Designing a minibinder against a Rhizopogon lectin domain protein

The target is a ricin B lectin domain-containing protein from the fungus Rhizopogon, possibly just one domain of it. Its site combines a loop running from L37 to V42, a strand carrying R44, I46 and T47, a lysine-bearing loop from T49 to K52, and another loop from L126 to T129.

Target sequence: MNPVHSDGNDKSRCHIRYKGLYNIFSNAVKTAAATILPGEDVLRGITKTSKKWTLTYVDRDNGICMISDTLQGGFLGLKQIPDVEMIGAIYLSGDQQRWILEKAGDDYTISQVVNGEERFWYLASLGDTIKTSSSEDKQTWVFEPTY

Starting binder, 85 residues: MKLRRVTLEPSSDSPGDIVIIELEDGRHVIIKVRKDENGNKRFYLLIPDEDGDTFTVYEISEESARRIVEAAKANGDRVIEFIRR

Predicted complex (target, then binder):
Amino acid sequence: MNPVHSDGNDKSRCHIRYKGLYNIFSNAVKTAAATILPGEDVLRGITKTSKKWTLTYVDRDNGICMISDTLQGGFLGLKQIPDVEMIGAIYLSGDQQRWILEKAGDDYTISQVVNGEERFWYLASLGDTIKTSSSEDKQTWVFEPTY
Amino acid sequence: MKLRRVTLEPSSDSPGDIVIIELEDGRHVIIKVRKDENGNKRFYLLIPDEDGDTFTVYEISEESARRIVEAAKANGDRVIEFIRR
């Protein structure tokens, strides 16, 4: 197999588009999708849902984007003053926060820099809230395009 | 069981307690518990819509919520409880 030919194919197959609708699934907790339940504003990992998130790049070369709710509007982000019992939780709000997407194999890590440290999306178990955690706990996430 | 379709507004006390029931065919039904302004527990049945992007929400009684969970356990369905203390 010629390496030159492989490079071309790999670039086109794994690319997250500049803008689009995506389901976001946990690799650590298989089948769990990033979802906001009715009556809540916090992100959870729930199976058997196909919540659609709008991905908008701010700086594609550096993987900087916003993730927003297609139906309600609003952007995923951290609270300025964290709830002690919800440390690192991710909320839907009007605050246009940015996330760093970094390729890890065929999937992506999702992070922000908080007080000089990278904080990565982390899901402990099905039904739990998705939180940001240290780089030792970083997980990968599947962005599946929807049409 | 008494089913009253409702719309739930987001609240600052999320996340609340939930119970996830995995049916034999792989579908999930969620019971959500929420405290009202008087501290009384209110119970809701969340059913994923066919598009999977949204939920239909019914308010149910505490008795109905208990019966659903008990029936699921008796039927051997997987029941996952995420209850904060």
């Amino acid at each position: 197999m010629n390496p030159v030919h492989s490079d071309g194919n790999d670039k086109s197959r794994c690319h997250i588009r500049y803008k689009g609708l995506y389901n976001i699934f946990s690799n650590a907790v298989k089948t769990a999708a990033a979802t906001i339940l009715p009556g809540e504003d916090v992100l959870r990992g729930i199976t058997k849902t196909s919540k659609k998130w709008t991905l908008t790049y701010v700086d594609r070369d550096n993987g900087i984007c916003m993730i927003s709710d297609t139906l309600q509007g609003g952007f995923l982000g951290l609270k300025q003053i964290p709830d002690v019992e919800m440390i690192g939780a991710i909320y839907l709000s009007g605050d246009q926060q940015r996330w760093i997407l970094e390729k890890a194999g065929d999937d992506y890590t999702i992070s922000q820099v908080v007080n000089g440290e990278e904080r990565f999306w982390y899901l402990a178990s099905l039904g739990d809230t998705i939180k940001t955690s240290s780089s030792e706990d970083k997980q990968t996430w599947v962005f599946e395009p929807t049409y | 069981m008494k089913l009253r379709r409702v719309t739930l507004e987001p609240s600052s006390d999320s996340p609340g307690d939930i119970v996830i029931i995995e049916l034999e065919d792989g579908r999930h039904v969620i019971i959500k518990v929420r405290k009202d302004e008087n501290g009384n527990k209110r119970f809701y049945l969340l059913i994923p819509d066919e598009d999977g992007d949204t939920f239909t929400v019914y308010e149910i009684s505490e008795e109905s919520a208990r019966r659903i969970v008990e029936a699921a356990k008796a039927n051997g369905d997987r029941v996952i409880e995420f209850i904060r203390r």

All structures here are models, and every effect on binding is a prediction drawn from them rather than a measurement. Each design makes replacements in the binder and is compared with the best design so far, initially the starting one.

The first design, L8T/I18T, ranks far lower and yields no reliable model of the complex. Originally, the binder's loop residue L8 rests against target P38 and G39, and I18, on the first strand, meets target L37, R44 and G127. Threonine is smaller and more polar, so lost hydrophobic contact at either position is a plausible cause.

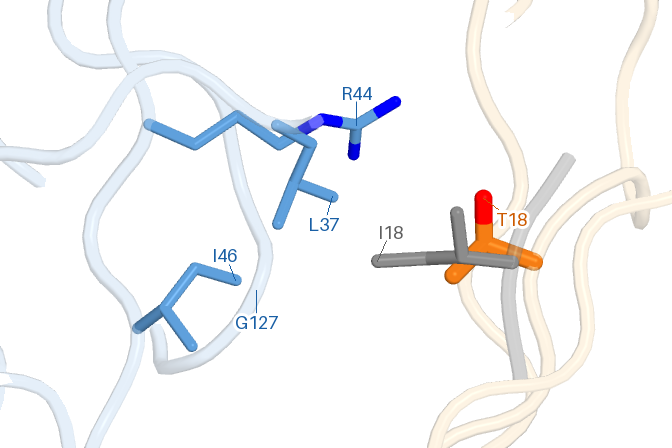
I18T overlaid on the earlier pose near target L37, R44, I46 and G127, with the old side chain gray, the new one orange and target residues blue. These views use one predicted model apiece and draw its polar contacts as dashes; the discussion ignores those that don't recur across predictions.

E9K/K32D/D53S is expected to reduce affinity sharply. On the binder's second strand, K32 forms a salt bridge with target E40, whereas aspartate puts like charges together. In a binder loop, serine gives up the salt bridge from D53 to target K51 and its hydrogen bond to the K52 backbone. Position 9 only grazes the target either way, so the other replacements are likelier culprits.

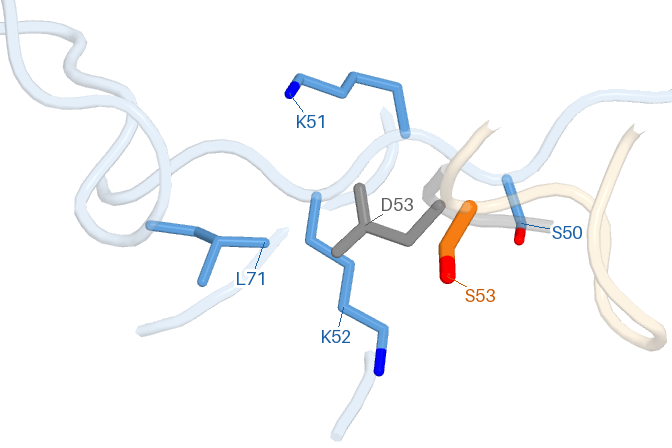
D53S beside target S50, K51, K52 and L71.

With F55A/F82K, the design ranks far lower, and its placement becomes uncertain. F55, on the binder's fourth strand, covers target T35, L37 and P38, a largely nonpolar surface that alanine is probably too small to span. F82, on the fifth strand, lies against target D128. Lysine might complement that acid, but no net benefit appears.

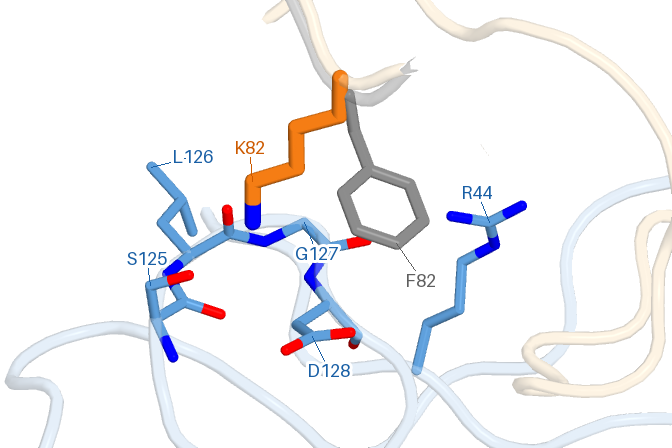
F82K overlaid on the earlier pose near target R44, L126, G127 and D128.

E22D/D53E/F82V is predicted to be strongly beneficial and becomes the best design so far. The longer E53 keeps the salt bridge to target K51 and reaches L71, while the compact V82 sits against target G127 instead of D128. Binder position 22, on the first strand, has no consistent contact before or after. Elsewhere, binder I30 gains contact with target L37. No single replacement can be credited.

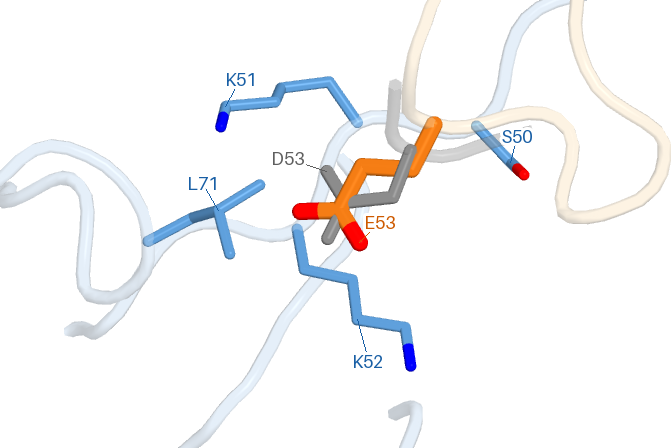
D53E beside target S50, K51, K52 and L71.

P10I/E53D is predicted to be neutral and is not kept. In the binder's loop, I10 extends proline's contact with target E40 to G39 and D41. D53 loses target L71 but retains the K51 salt bridge and bonds to the K52 backbone. Unless the replacements offset each other, either acid seems to serve at 53.

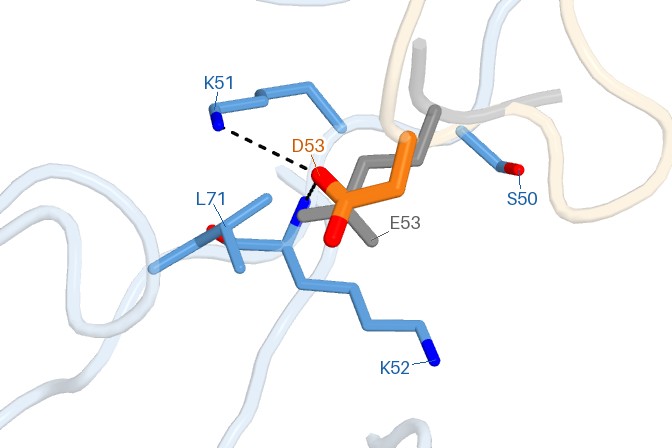
E53D beside target S50, K51, K52 and L71.

The F55Y/I80T design ranks higher and is carried forward. Tyrosine keeps an aromatic ring over target L37 and P38, though it loses phenylalanine's contact with T49. On the binder's fifth strand, T80 largely withdraws from target L126, which binder I20 now meets. Binder D22 and H28 also gain contact with target T47 and I46, respectively. The benefit may come from this resettling, since neither new side chain adds a contact.

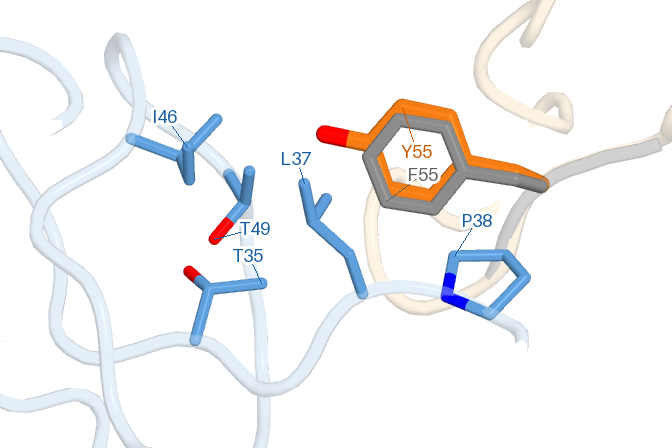
F55Y near target T35, L37, P38, I46 and T49.

I20V/D22R is expected to reduce affinity greatly, and the binder shifts on the target. The shorter V20 no longer reaches target L126. R22 still touches target T47, but hydrogen-bonds to T31 in place of aspartate's bond to T47. The long arginine may be hard to accommodate in the earlier arrangement, although valine could share the blame.

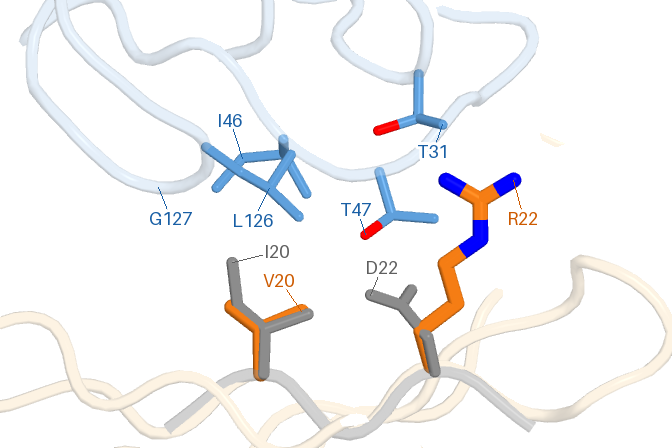
D22R and I20V near target T31, I46, T47, L126 and G127.

For L8V/L46Q, the prediction is strongly deleterious, with no dependable bound arrangement. Binder L8 touches target P38, and binder L46, on the third strand, touches both L37 and P38. Shortening one leucine and making the other polar probably weakens the hydrophobic cover over this loop.

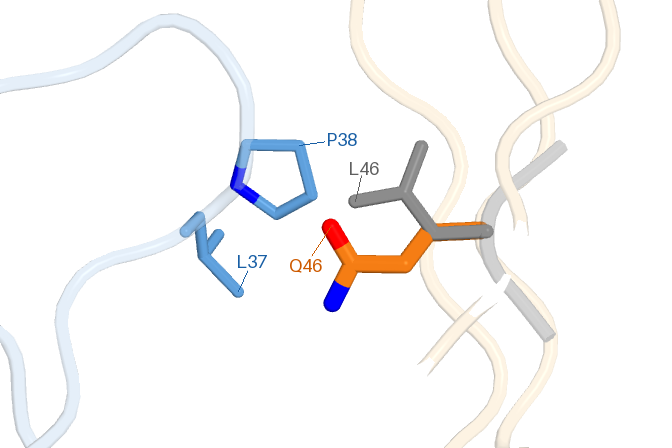
L46Q overlaid on the earlier pose near target L37 and P38.

H28Y/D51N/V57E ranks far lower, and the model cannot place it with confidence. The binder's H28, on the second strand, lies against target I46 and T47 and hydrogen-bonds to the T47 backbone, a fit that the larger tyrosine may spoil. V57E, on the fourth strand, puts a charge where valine meets the nonpolar target P38. Binder D51 only brushes target S50, making it a weaker suspect.

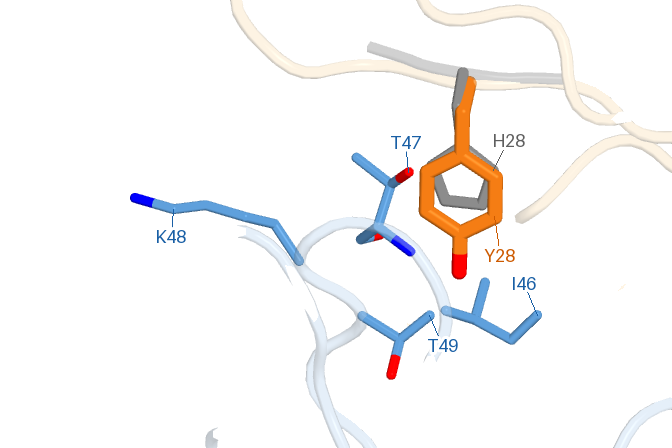
H28Y overlaid on the earlier pose near target I46, T47, K48 and T49.

G52E/R84N ranks about level with the best design so far, which stays. Binder loop position 52 bonds to target S50 through the backbone, and glutamate preserves that. Near the binder's end, N84 removes arginine's like-charge approach to target K131. However, binder E53 loses its salt bridge and I20 loses target L126, so either gains and losses cancel or these contacts matter little.

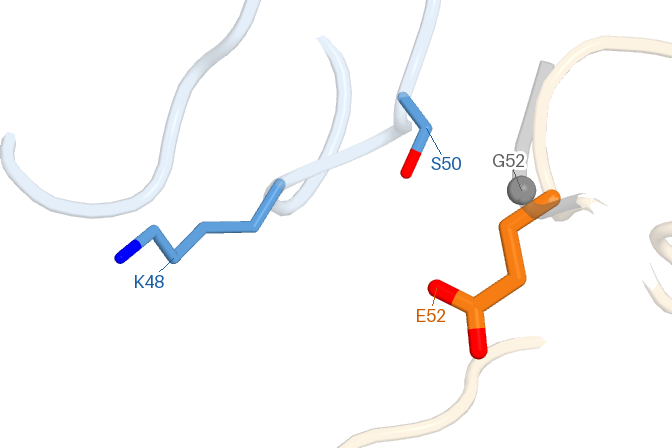
G52E beside target K48 and S50.

S11A/V57I is predicted to be highly deleterious, leaving no trustworthy model of the complex. Binder S11 bonds to target G39 through the backbone, which alanine could also do, and isoleucine is as nonpolar as the V57 that touches target P38. The contacts do not explain this result, though an altered loop shape or crowding is possible.

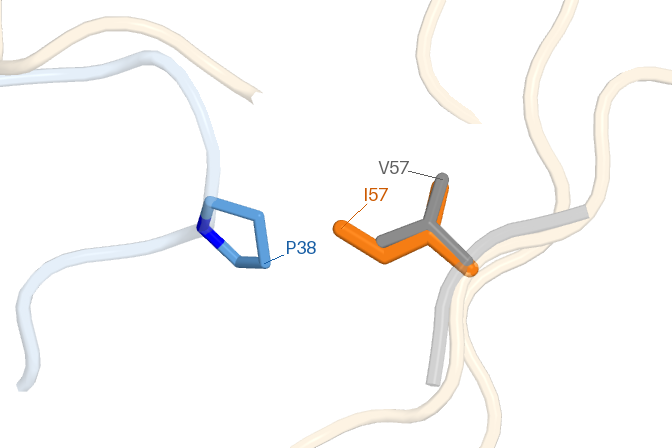
V57I overlaid on the earlier pose near target P38.

H28W/E53R ranks lower. Tryptophan leaves histidine's place against target I46 and T47 for K48 and T49, losing the backbone hydrogen bond. Arginine forfeits the salt bridge to target K51 and brings positive charge close to K52. Both excess bulk and repulsion are reasonable explanations.

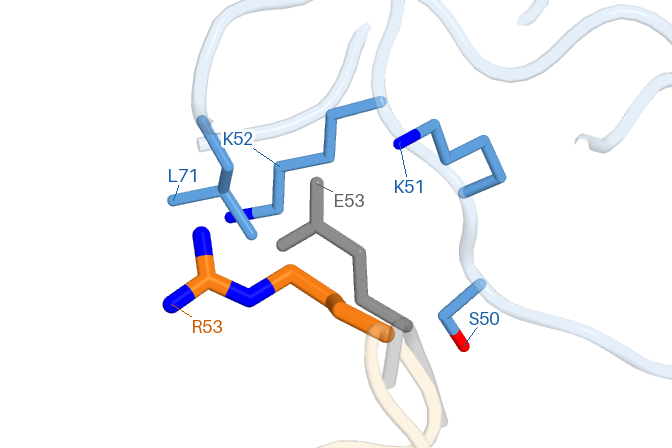
E53R beside target S50, K51, K52 and L71.

G16P/I30M is expected to reduce affinity. In the binder's loop, P16 keeps glycine's backbone hydrogen bond to target R44 and adds contact with E40. On the second strand, M30 meets target L37 and I46 just as isoleucine does. The contacts offer no clear reason, but proline may strain the loop, or flexible methionine may fit less snugly.

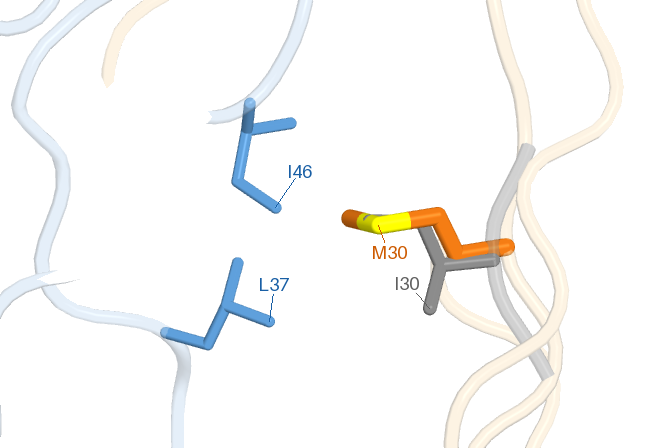
I30M beside target L37 and I46.

G16S/K32M is expected to enhance affinity and becomes the best design so far. S16 keeps the backbone hydrogen bond to target R44 and adds one to E40. M32 gives up the salt bridge to target E40, but stays against that residue, reaches L37 and removes a positive charge near R44. With opposite charges side by side on the target, a neutral side chain may suit position 32 best, although serine could account for the gain.

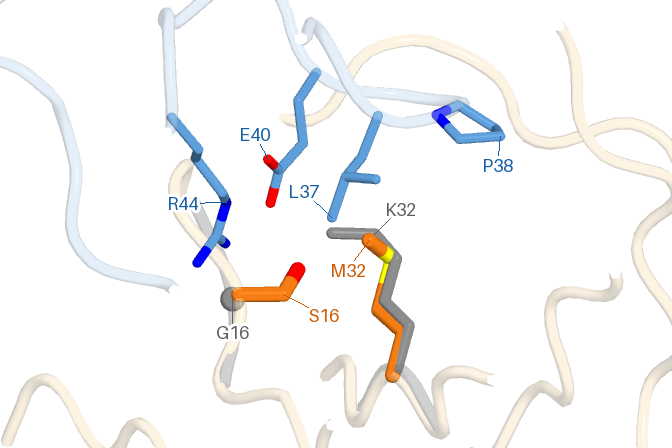
K32M and G16S near target L37, P38, E40 and R44.

A large drop in affinity is predicted for I18N/R34A. Binder I18 sits against target L37 and R44, which the polar asparagine scarcely reaches. R34, on the binder's second strand, has only a glancing contact with target G39 to lose. Together with the earlier I18T design, this suggests that position 18 needs hydrophobic bulk.

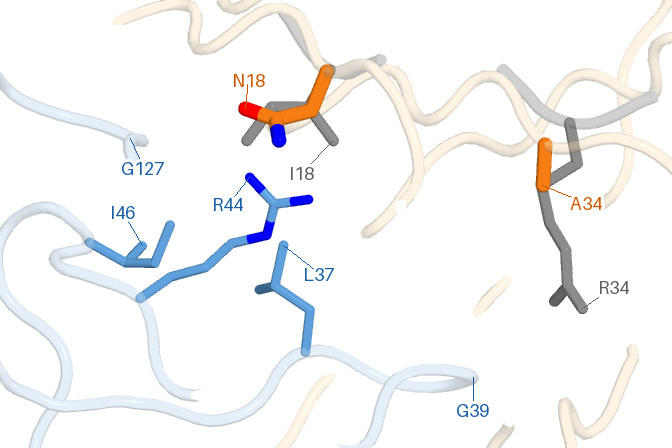
I18N and R34A near target L37, G39, R44, I46 and G127.

L46D/Y55L ranks far lower and gives no credible bound model. Both original binder residues cover target L37 and P38. Aspartate would put a charge against that nonpolar surface, and leucine lacks tyrosine's broad ring, so either could be responsible.

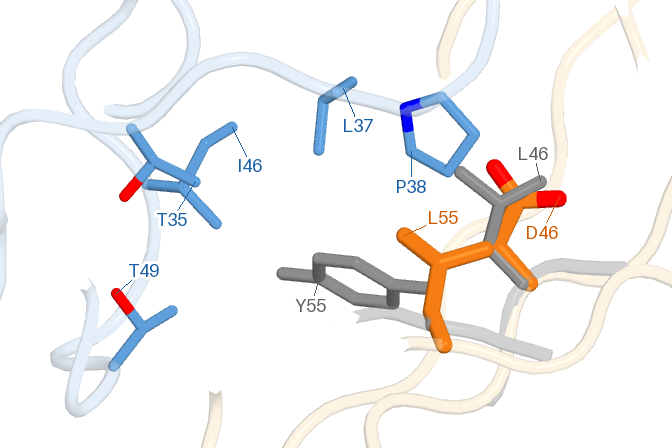
Y55L and L46D overlaid on the earlier pose near target T35, L37, P38, I46 and T49.

The best design overall carries G16S/E22D/K32M/D53E/F55Y/I80T/F82V. It ranks far higher than the start, and its interface is modeled with confidence.

Final binder: MKLRRVTLEPSSDSPSDIVIIDLEDGRHVIIMVRKDENGNKRFYLLIPDEDGETYTVYEISEESARRIVEAAKANGDRVTEVIRR

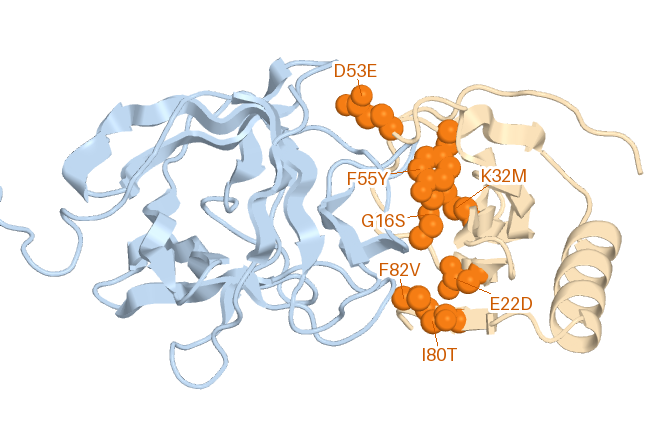
The final complex, with the target pale blue, the binder pale orange and side chains that differ from the start shown as orange spheres.

The predictions favor, above all, hydrophobic cover over target L37 and P38. The binder supplies it with leucines at 8 and 46, isoleucines at 18 and 30, methionine at 32, valine at 57 and an aromatic ring at 55. Around this center, the favored design has H28 against target I46 and T47, D22 beside T47, I20 against L126, V82 against G127 and an acid at 53 facing K51. Backbone hydrogen bonds from binder positions 11, 16 and 52 secure the edges.

The predictions argue against polar or smaller side chains at binder positions 8, 18 and 46, losing the ring at 55, enlarging 28 or 57, an acid at 32, and arginine at 22 or 53. Because the replacements always come in groups, each single-position preference remains an inference.